# Antibody Fv edits against a winged helix-turn-helix protein

The surface covered here is a largely helical face bordered by loops, including stretches near both ends of the chain. It belongs to a winged helix-turn-helix domain-containing protein from Gammaproteobacteria, and the sequence may be just one domain of that protein.

Target: AGQGNPISLTRKEFLLLWLLASRAGEIVPRTAIASEVWGINFDSETNTVDVAIRRLRAKVDDPFEKKLIMTVRGMGYRLQAE

Starting Fv: VH: QVQLVESGGGLVKPGGSLRLSCVSSGFIINKYWMSWVRQAPGGGLEWVANIFAYVPVIYYVDSVKGRFTSSRDNTKNSLFLQLNSLRAEDTGIYYCTRDAKSSHNWGQGTLVTVSS VL: DVVLTQSPLSLPVILGQPASISCRSSQSLLRPFRPEELNWFQQRPGQSPRRLIYKVSNRDSGVPERFSGSGSGTDFTLEISRVEAEDVGIYYCMQSLEILQTFGQGTKVEIK

The predicted pose of the binder on its target:
């Protein structure tokens, strides 16, 4: 399980997790993620956010039974709080 | 009531090690964003480590990365901070903190002095 | 890194009078999709820091109404409408917008 192994995040993955955690329980739109993590003001990088979320999940969600990062279809992503 | 109590500080020579503890009560530590913050003798405050709620992810400030390791023991409702390869500039009061929506709790701090 | 610069660094005050502390950020703290994350802390002599204000202008629980925060972008202010004896101490601004959270250098408030 992930508790027995250190989790090593890239700078972008850590920023992404931090953004979601700082707004825990709120839906963070894909445009907000793109803006805050990559500084992109346009939705020209639609796959970039989704790829980053998938990579982050592989490290902090998939090794555990309780999932924390939720996809809200058509709206964005949410870190489940409590 | 929420309480945070740090211990384990002391006087140590450069290159030495200390293990700090933060014993918490009145809340479940795994559910909250927690941090270690230090205060230099001149009063300056610096976030040292940010411990995420629920996941074993910890962000360290660059100046301590590789030297300091924090951990959470849910069975003891405690945080730990292992300080290795200590330097004079690590001297200060070390606090643990809990961040909740309507409050931001700090312990009383534990003094770490690194001196020849 | 976001550098916060407080002014003044030493603030002698008169009981019952207003006081004001400025905090200037090296970068704008405005973001399109989140509140500005500028916070104010008080440290009374011999005590741990205590948060007074979060997200520019929201008072934390138990903080007296005489404390107020304002500002936007790069310029922020903490005001004490009528200084009381227990307000002596060091005040810090802090940003929690960036992954590396940073404090201002502190403003020492003391009675004239």
């Amino acid at each position: 399980a992930g508790q027995g192994n250190p989790i090593s995040l890239t700078r972008k993955e850590f920023l992404l997790l931090w953004l979601l955690a700082s707004r825990a329980g709120e839906i963070v739109p894909r445009t907000a993620i793109a803006s805050e993590v990559w500084g992109i003001n346009f939705d020209s990088e639609t796959n970039t956010v989704d790829v980053a979320i998938r990579r982050l999940r592989a490290k902090v969600d998939d090794p555990f039974e309780k999932k924390l990062i939720m996809t809200v279809r058509g709206m964005g992503y949410r870190l489940q709080a409590e | 009531q929420v309480q945070l109590v740090e211990s384990g500080g002391g006087l140590v020579k450069p290159g030495g090690s200390l293990r700090l503890s933060c014993v918490s009560s009145g809340f479940i530590i795994n559910k909250y964003w927690m941090s270690w913050v230090r205060q230099a003798p001149g009063g300056g405050l610096e976030w040292v480590a940010n411990i995420f709620a629920y996941v074993p992810v910890i962000y360290y400030v660059d100046s301590v990365k590789g030297r300091f390791t924090s951990s959470r023991d849910n069975t003891k409702n405690s945080l730990f901070l292992q300080l290795n390869s200590l330097r004079a500039e690590d001297t200060g009061i070390y606090y643990c903190t809990r961040d909740a929506k309507s409050s931001h709790n700090w312990g009383q701090g534990t003094l770490v002095t690194v001196s020849s | 890194d976001v550098v916060l610069t407080q002014s003044p660094l030493s603030l002698p005050v008169i009981l019952g009078q207003p006081a004001s502390i400025s905090c200037r950020s090296s970068q704008s703290l405005l973001r399109p999709f989140r509140p500005e994350e500028l916070n104010w802390f008080q440290q009374r002599p011999g005590q741990s820091p205590r948060r007074l204000i979060y997200k520019v202008s929201n008072r934390d629980s138990g903080v007296p109404e005489r404390f107020s925060g304002s500002g936007s972008g790069t310029d922020f202010t903490l005001e004490i409408s009528r200084v009381e004896a227990e307000d002596v101490g060091i005040y810090y601004c802090m940003q929690s917008l960036e992954i590396l959270q940073t404090f201002g250098q502190g403003t020492k408030v003391e009675i004239k």

All structures and outcomes are computed, and none has been confirmed by experiment. Numbering is sequential along each chain. Binder residues are marked VH or VL, and all others belong to the target. Each trial is compared with the parent, the best design up to that point.

## Trial 1: VH W33L/P56E

VH W33L/P56E makes a far better predicted binder than the starting Fv, which has no reliable pose. VH L33, in CDR-H1, now rests against target W18, and VH E56, in CDR-H2, forms a main-chain hydrogen bond with target I7. Leucine may fit where tryptophan is too bulky, while replacing proline frees a backbone NH and loosens the loop. Either could explain the gain, and both edits carry forward.

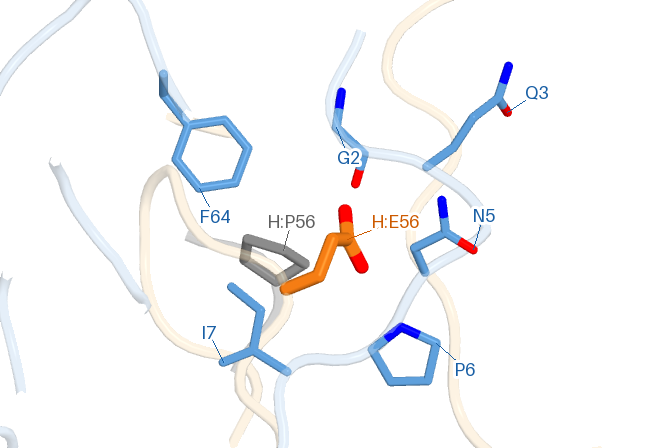
VH P56E near target P6 and I7, with the old side chain gray, the new one orange and target residues blue. Throughout, dashed lines are the polar contacts of just the one model drawn; only those that persist from model to model count as bonds in the text.

## Trial 2: VH F52S/E56G

VH F52S/E56G is expected to reduce affinity sharply, and no dependable pose remains. In the parent, VH F52 of CDR-H2 lies against target F14, L17, W18 and A21, a hydrophobic patch that serine is too small and polar to cover. Glycine at VH 56 could still pair with target I7, but may leave the loop too flexible.

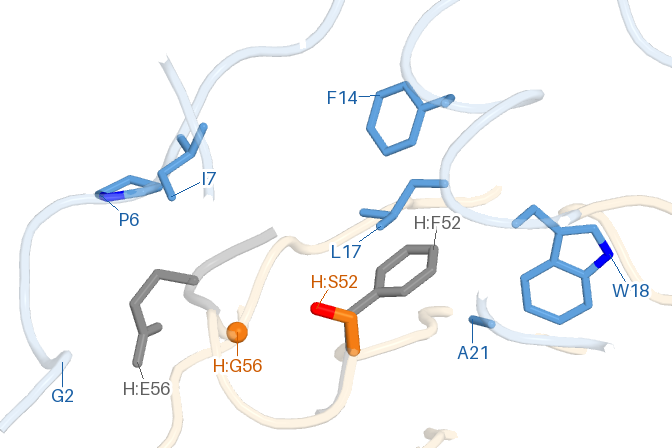
VH F52S/E56G laid onto the parent's pose, with target I7, F14, L17, W18 and A21.

## Trial 3: VH L33K and VL L97K

With VH L33K and VL L97K, the Fv is a much poorer predicted binder and has no convincing placement. Both parent residues meet target W18, VH L33 by packing and VL L97, in CDR-L3, through a backbone hydrogen bond. Bringing charges to this aromatic site probably costs hydration, though the two lysines cannot be judged separately.

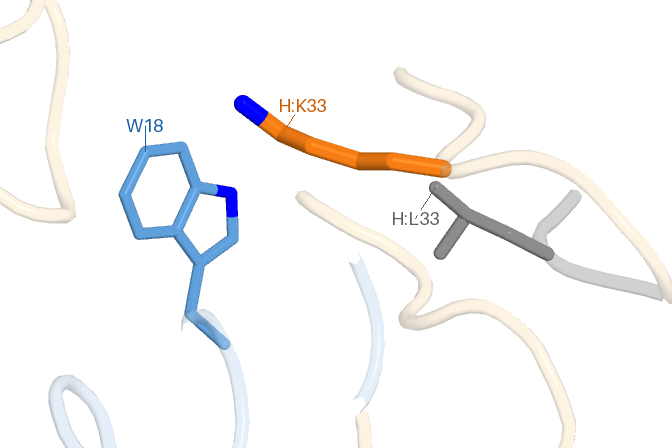
VH L33K beside target W18.

## Trial 4: VH I28T and VL F33G

VH I28T with VL F33G is expected to enhance affinity. VH 28, in CDR-H1, has no lasting target contact either way. In CDR-L1, VL F33 packs against target A32 and hydrogen-bonds through its backbone to target R23, whereas glycine only grazes R23.

Elsewhere, VH Y54 gains contact with target K66, and VL R34 comes close to the like-charged target R23. Glycine may let the Fv settle differently, but the contacts do not clearly explain the gain. Both edits join the parent.

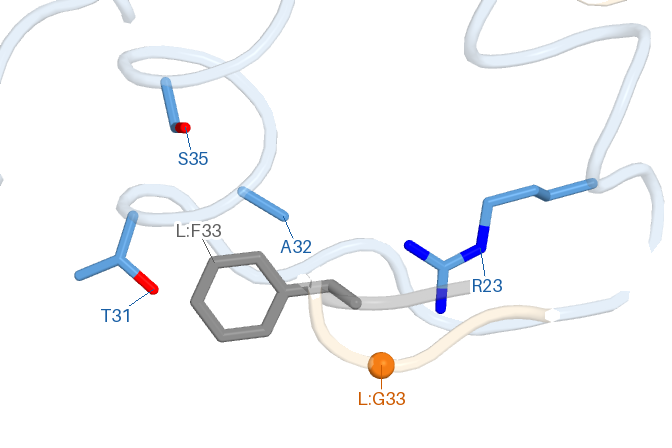
VL F33G near target R23 and A32.

## Trial 5: VH Y59W/H104F

The VH Y59W/H104F variant is a far poorer predicted binder. Tryptophan at VH 59, in CDR-H2, meets target F14 just as tyrosine does, and VH 104, in CDR-H3, makes no consistent contact before or after. VL R34 gains a hydrogen bond to target S22, while VH Y54 loses target K66. These modest changes leave so large a drop unexplained.

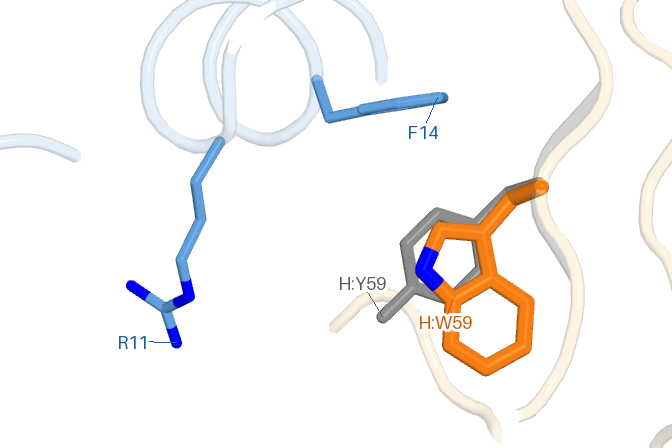
VH Y59W near target R11 and F14.

## Trial 6: VL R34F/L97D

VL R34F/L97D is expected to reduce affinity greatly, leaving no trustworthy pose. The parent's VL R34, in CDR-L1, lies along target R23 despite their shared charge and forms a salt bridge with target E36. Phenylalanine cannot supply that bridge. Aspartate at VL 97 also brings a charge close to target W18, so either edit may contribute.

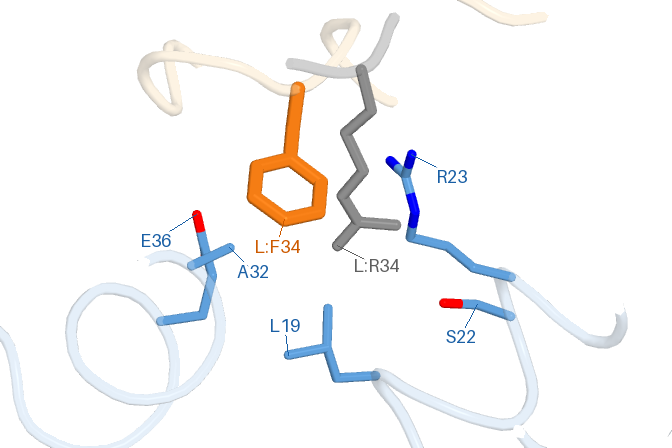
VL R34F near target S22, R23 and E36.

## Trial 7: VH E56I and VL E98M

Combining VH E56I with VL E98M gives a poorer predicted binder. Isoleucine keeps the main-chain bond to target I7 and adds packing against target Q3, G4 and P6. VL 98, in CDR-L3, only brushes target W18 with either side chain. The added contact brings no net benefit, perhaps because these edge positions favor well-hydrated residues.

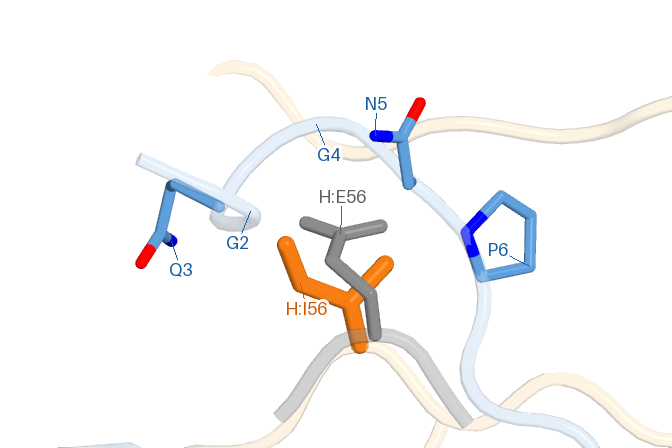
VH E56I beside target Q3, G4 and P6.

## Trial 8: VH Y59W/D99S

VH Y59W/D99S yields a better predicted binder. VH W59 again takes over the tyrosine's contact with target F14, and VH 99, in CDR-H3, has no stable contact as aspartate or serine.

Trial 5 shares this parent and the tryptophan, so the difference lies between VH H104F and VH D99S. Those edits may act indirectly, through loop shape or chain pairing, and the tryptophan's own contribution remains unknown. VH W59 and VH S99 carry forward.

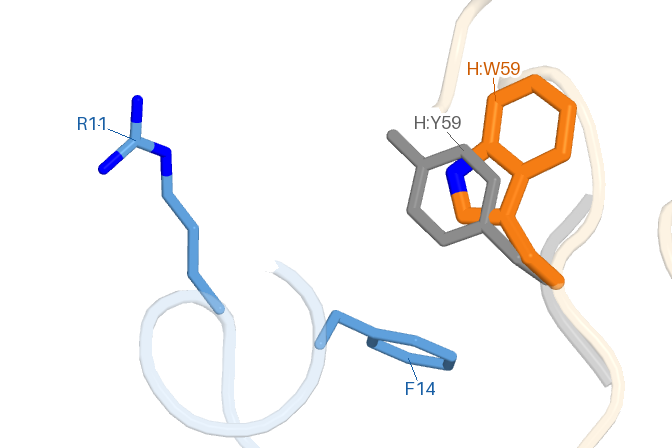
VH Y59W with target R11 and F14.

## Trial 9: VH Y32R/F52V

For VH Y32R/F52V, affinity is expected to fall steeply. Arginine at VH 32, in CDR-H1, loses the tyrosine's packing against target E82 and forms no lasting salt bridge in return. VH V52 still touches target F14, L17 and W18 but no longer reaches A21.

The pose shifts, with VH Y54 leaving target L68 and E82 for A24, VH L33 picking up target S22 and VH N50 meeting target W18. The two aromatic rings plausibly help hold the parent's orientation.

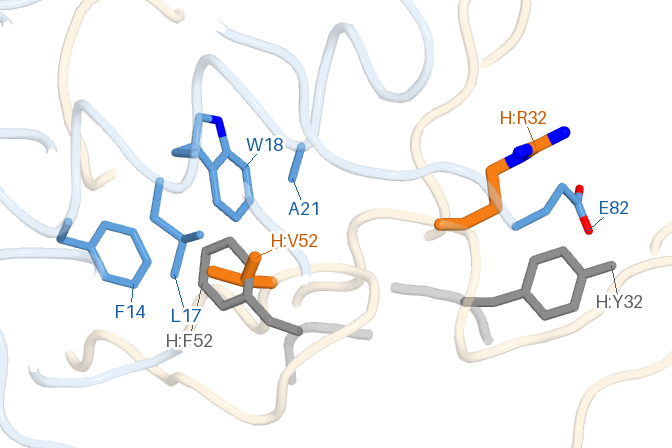
VH Y32R/F52V with target F14, L17, W18, A21 and E82.

## Trial 10: VH F52D and VL R31P

VH F52D paired with VL R31P is a much poorer predicted binder, with no reliable docking. Aspartate would put a charge on the hydrophobic patch covered by VH F52, a likely penalty. Proline removes the arginine that rests against target E36 and may also distort CDR-L1.

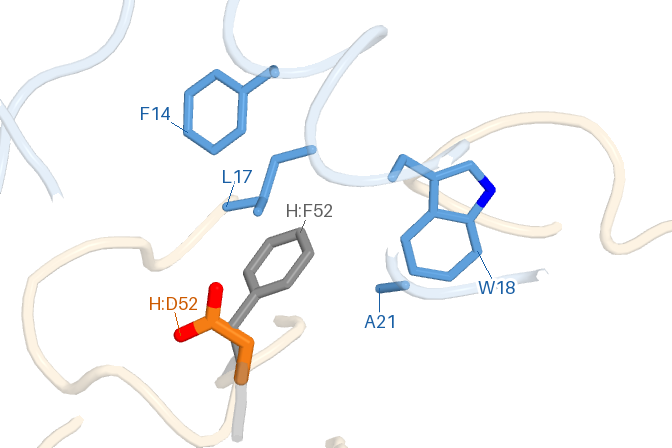
VH F52D laid onto the parent's pose, with target F14, L17, W18 and A21.

## Trial 11: VL L97D/E98R

VL L97D/E98R is expected to reduce affinity. VL D97 keeps the backbone hydrogen bond to target W18, and VL 98 still only skims that residue. However, VL S96 loses its own backbone bond to W18, and VH Y54 stops packing against target E82. New contacts, VH K31 on target E82 and a salt bridge from VL R31 to target E36, apparently do not compensate.

Because the pose survives VL L97D here, VL R34F becomes the likelier cause in trial 6, although the parents differ.

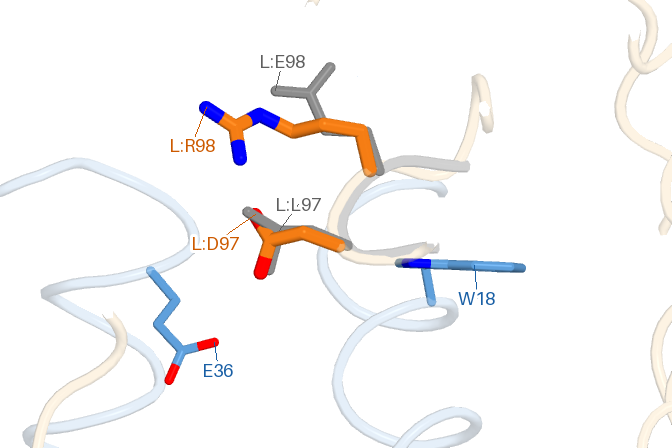
VL L97D/E98R with target W18 and E36.

## Trial 12: VH L33P/Y54V

A far poorer predicted binder results from VH L33P/Y54V, and its placement is unresolved. The parent's VH Y54, in CDR-H2, lies against target K66, L68 and E82 and hydrogen-bonds to the E82 backbone. Valine has neither the reach nor the hydroxyl. Proline at VH 33 may separately disturb the backbone beside target W18.

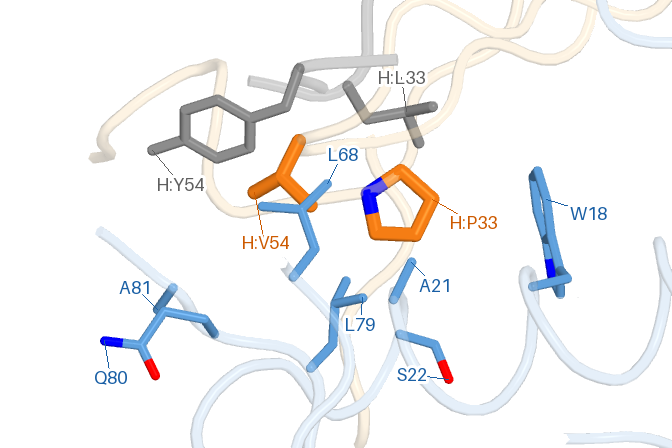
VH L33P/Y54V with target W18, A21, L68 and A81.

## Trial 13: VL R34Q/I99V

VL R34Q/I99V is expected to lower affinity. Glutamine stays against target R23 and removes the like-charge pairing, but forfeits the salt bridge to target E36. In CDR-L3, the shorter VL V99 keeps target W18 and loses F14.

VL R31 now bridges to target E36, VL P32 packs against it, and VL E98 gains a backbone bond to target W18, while VH Y54 loses its hydrogen bond to target E82. The lost interactions seem to outweigh the new ones.

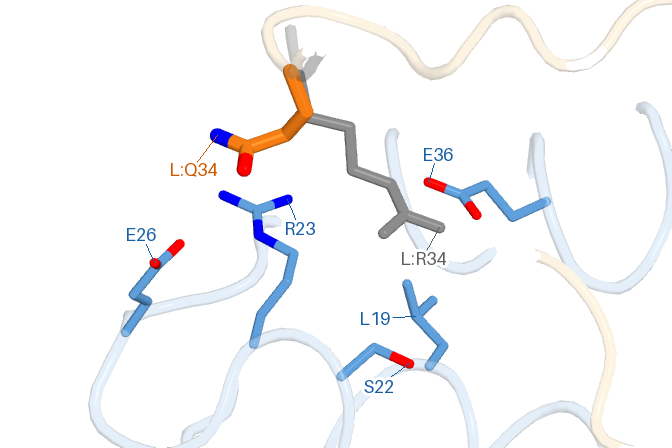
VL R34Q near target R23 and E36.

## Trial 14: VH V57F and VL S96F

Together, VH V57F and VL S96F make a much poorer predicted binder with no credible pose. In the parent, VH V57 of CDR-H2 nestles among target I7, L9, F14 and L17, and VL S96 of CDR-L3 bonds through its backbone to target W18. Either spot may be too tight for a phenyl ring.

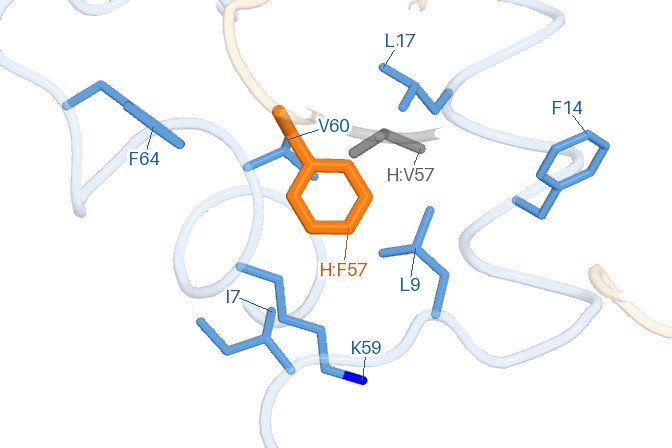
VH V57F among target I7, L9, F14 and L17.

## Trial 15: VH F52K and VL E98Y

VH F52K with VL E98Y is expected to reduce affinity heavily, and the pose becomes uncertain. Lysine replaces a flat ring on the hydrophobic patch with a flexible, charged chain. VL E98 has only a marginal contact with target W18 to lose, so VH F52K is the more probable cause, consistent with the other replacements at VH 52.

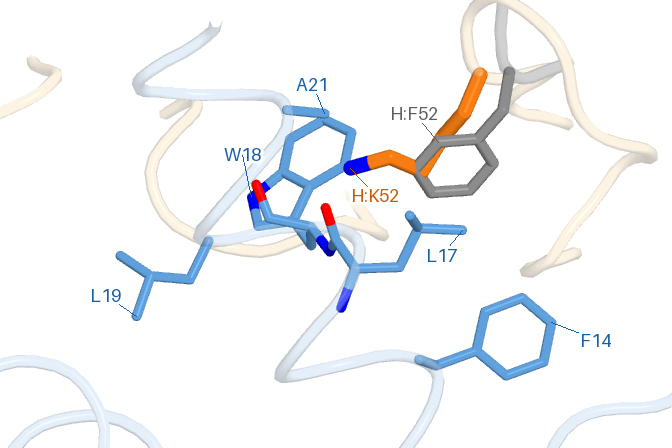
VH F52K laid onto the parent's pose, with target F14, L17, W18 and A21.

## Trial 16: VL S96V/I99V

The VL S96V/I99V variant is a far poorer predicted binder and lacks a dependable pose. In the parent, VL S96 hydrogen-bonds to target W18, and VL I99 packs against target F14 and W18. The same parent keeps a pose with VL I99V in trial 13, which points toward VL S96V. A branched side chain may crowd the loop and misalign its backbone.

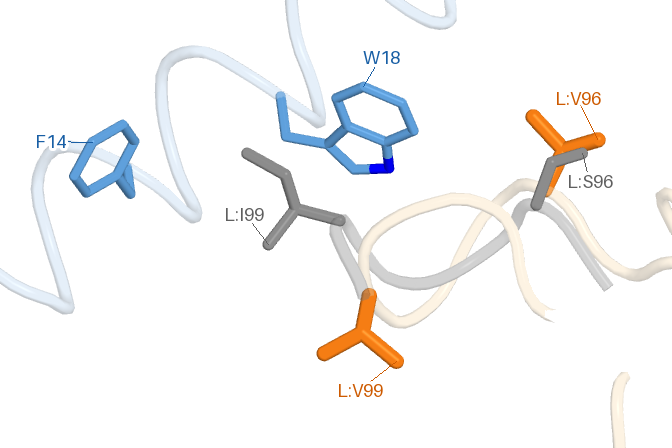
VL S96V/I99V laid onto the parent's pose, with target F14 and W18.

## Trial 17: VH L33I and VL R31N

VH L33I plus VL R31N is expected to reduce affinity substantially, with no firm placement left. Isoleucine is hydrophobic like leucine but branches nearer the backbone, which may spoil the fit against target W18. Asparagine lacks the length and charge that VL R31 presents to target E36. Neither effect is isolated.

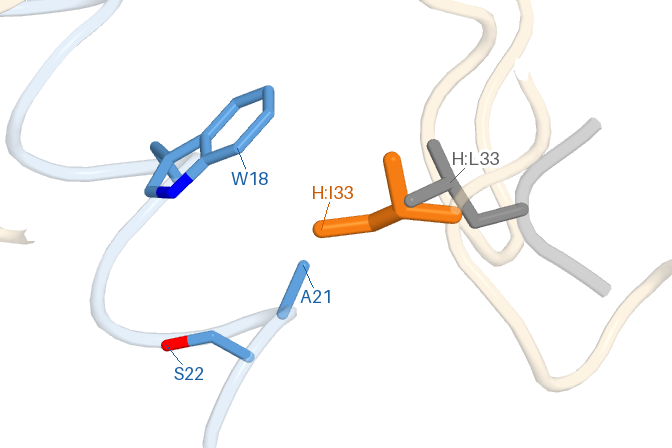
VH L33I near target W18, A21 and S22.

## The resulting design

The best design comes from trial 8 and carries VH I28T/W33L/P56E/Y59W/D99S and VL F33G. It is a far better predicted binder than the start, and its interface is modelled with confidence.

Final Fv: VH: QVQLVESGGGLVKPGGSLRLSCVSSGFTINKYLMSWVRQAPGGGLEWVANIFAYVEVIWYVDSVKGRFTSSRDNTKNSLFLQLNSLRAEDTGIYYCTRSAKSSHNWGQGTLVTVSS VL: DVVLTQSPLSLPVILGQPASISCRSSQSLLRPGRPEELNWFQQRPGQSPRRLIYKVSNRDSGVPERFSGSGSGTDFTLEISRVEAEDVGIYYCMQSLEILQTFGQGTKVEIK

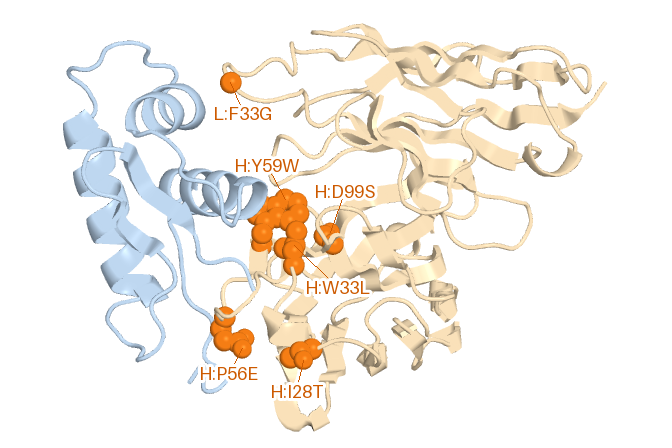
The whole final complex, with the target pale blue, the binder pale orange and side chains that differ from the start as orange spheres.

## What this target wants from a binder

The predictions favor close hydrophobic cover of target F14, L17, W18 and A21. That means phenylalanine at VH 52, leucine at VH 33, a compact valine at VH 57, an aromatic at VH 59 and isoleucine at VL 99. Target W18 also takes backbone hydrogen bonds from VL S96 and VL L97 and packs against VL Q101, with a small side chain favored at VL 96.

Around this core, the models favor main-chain pairing of VH E56 with target I7, VH V55 against target V60 and L68, and tyrosines at VH 32 and VH 54 toward target E82. Arginines at VL 31 and VL 34 suit target E36, even with target R23 nearby.

The predictions argue against charged or smaller residues at VH 52, charge or altered shape at VH 33, extra bulk at VH 57 or VL 96, and new prolines at contacting loop positions. Added hydrophobicity at the rim shows no computed benefit. Since every trial pairs two edits, these preferences for individual positions remain inferences.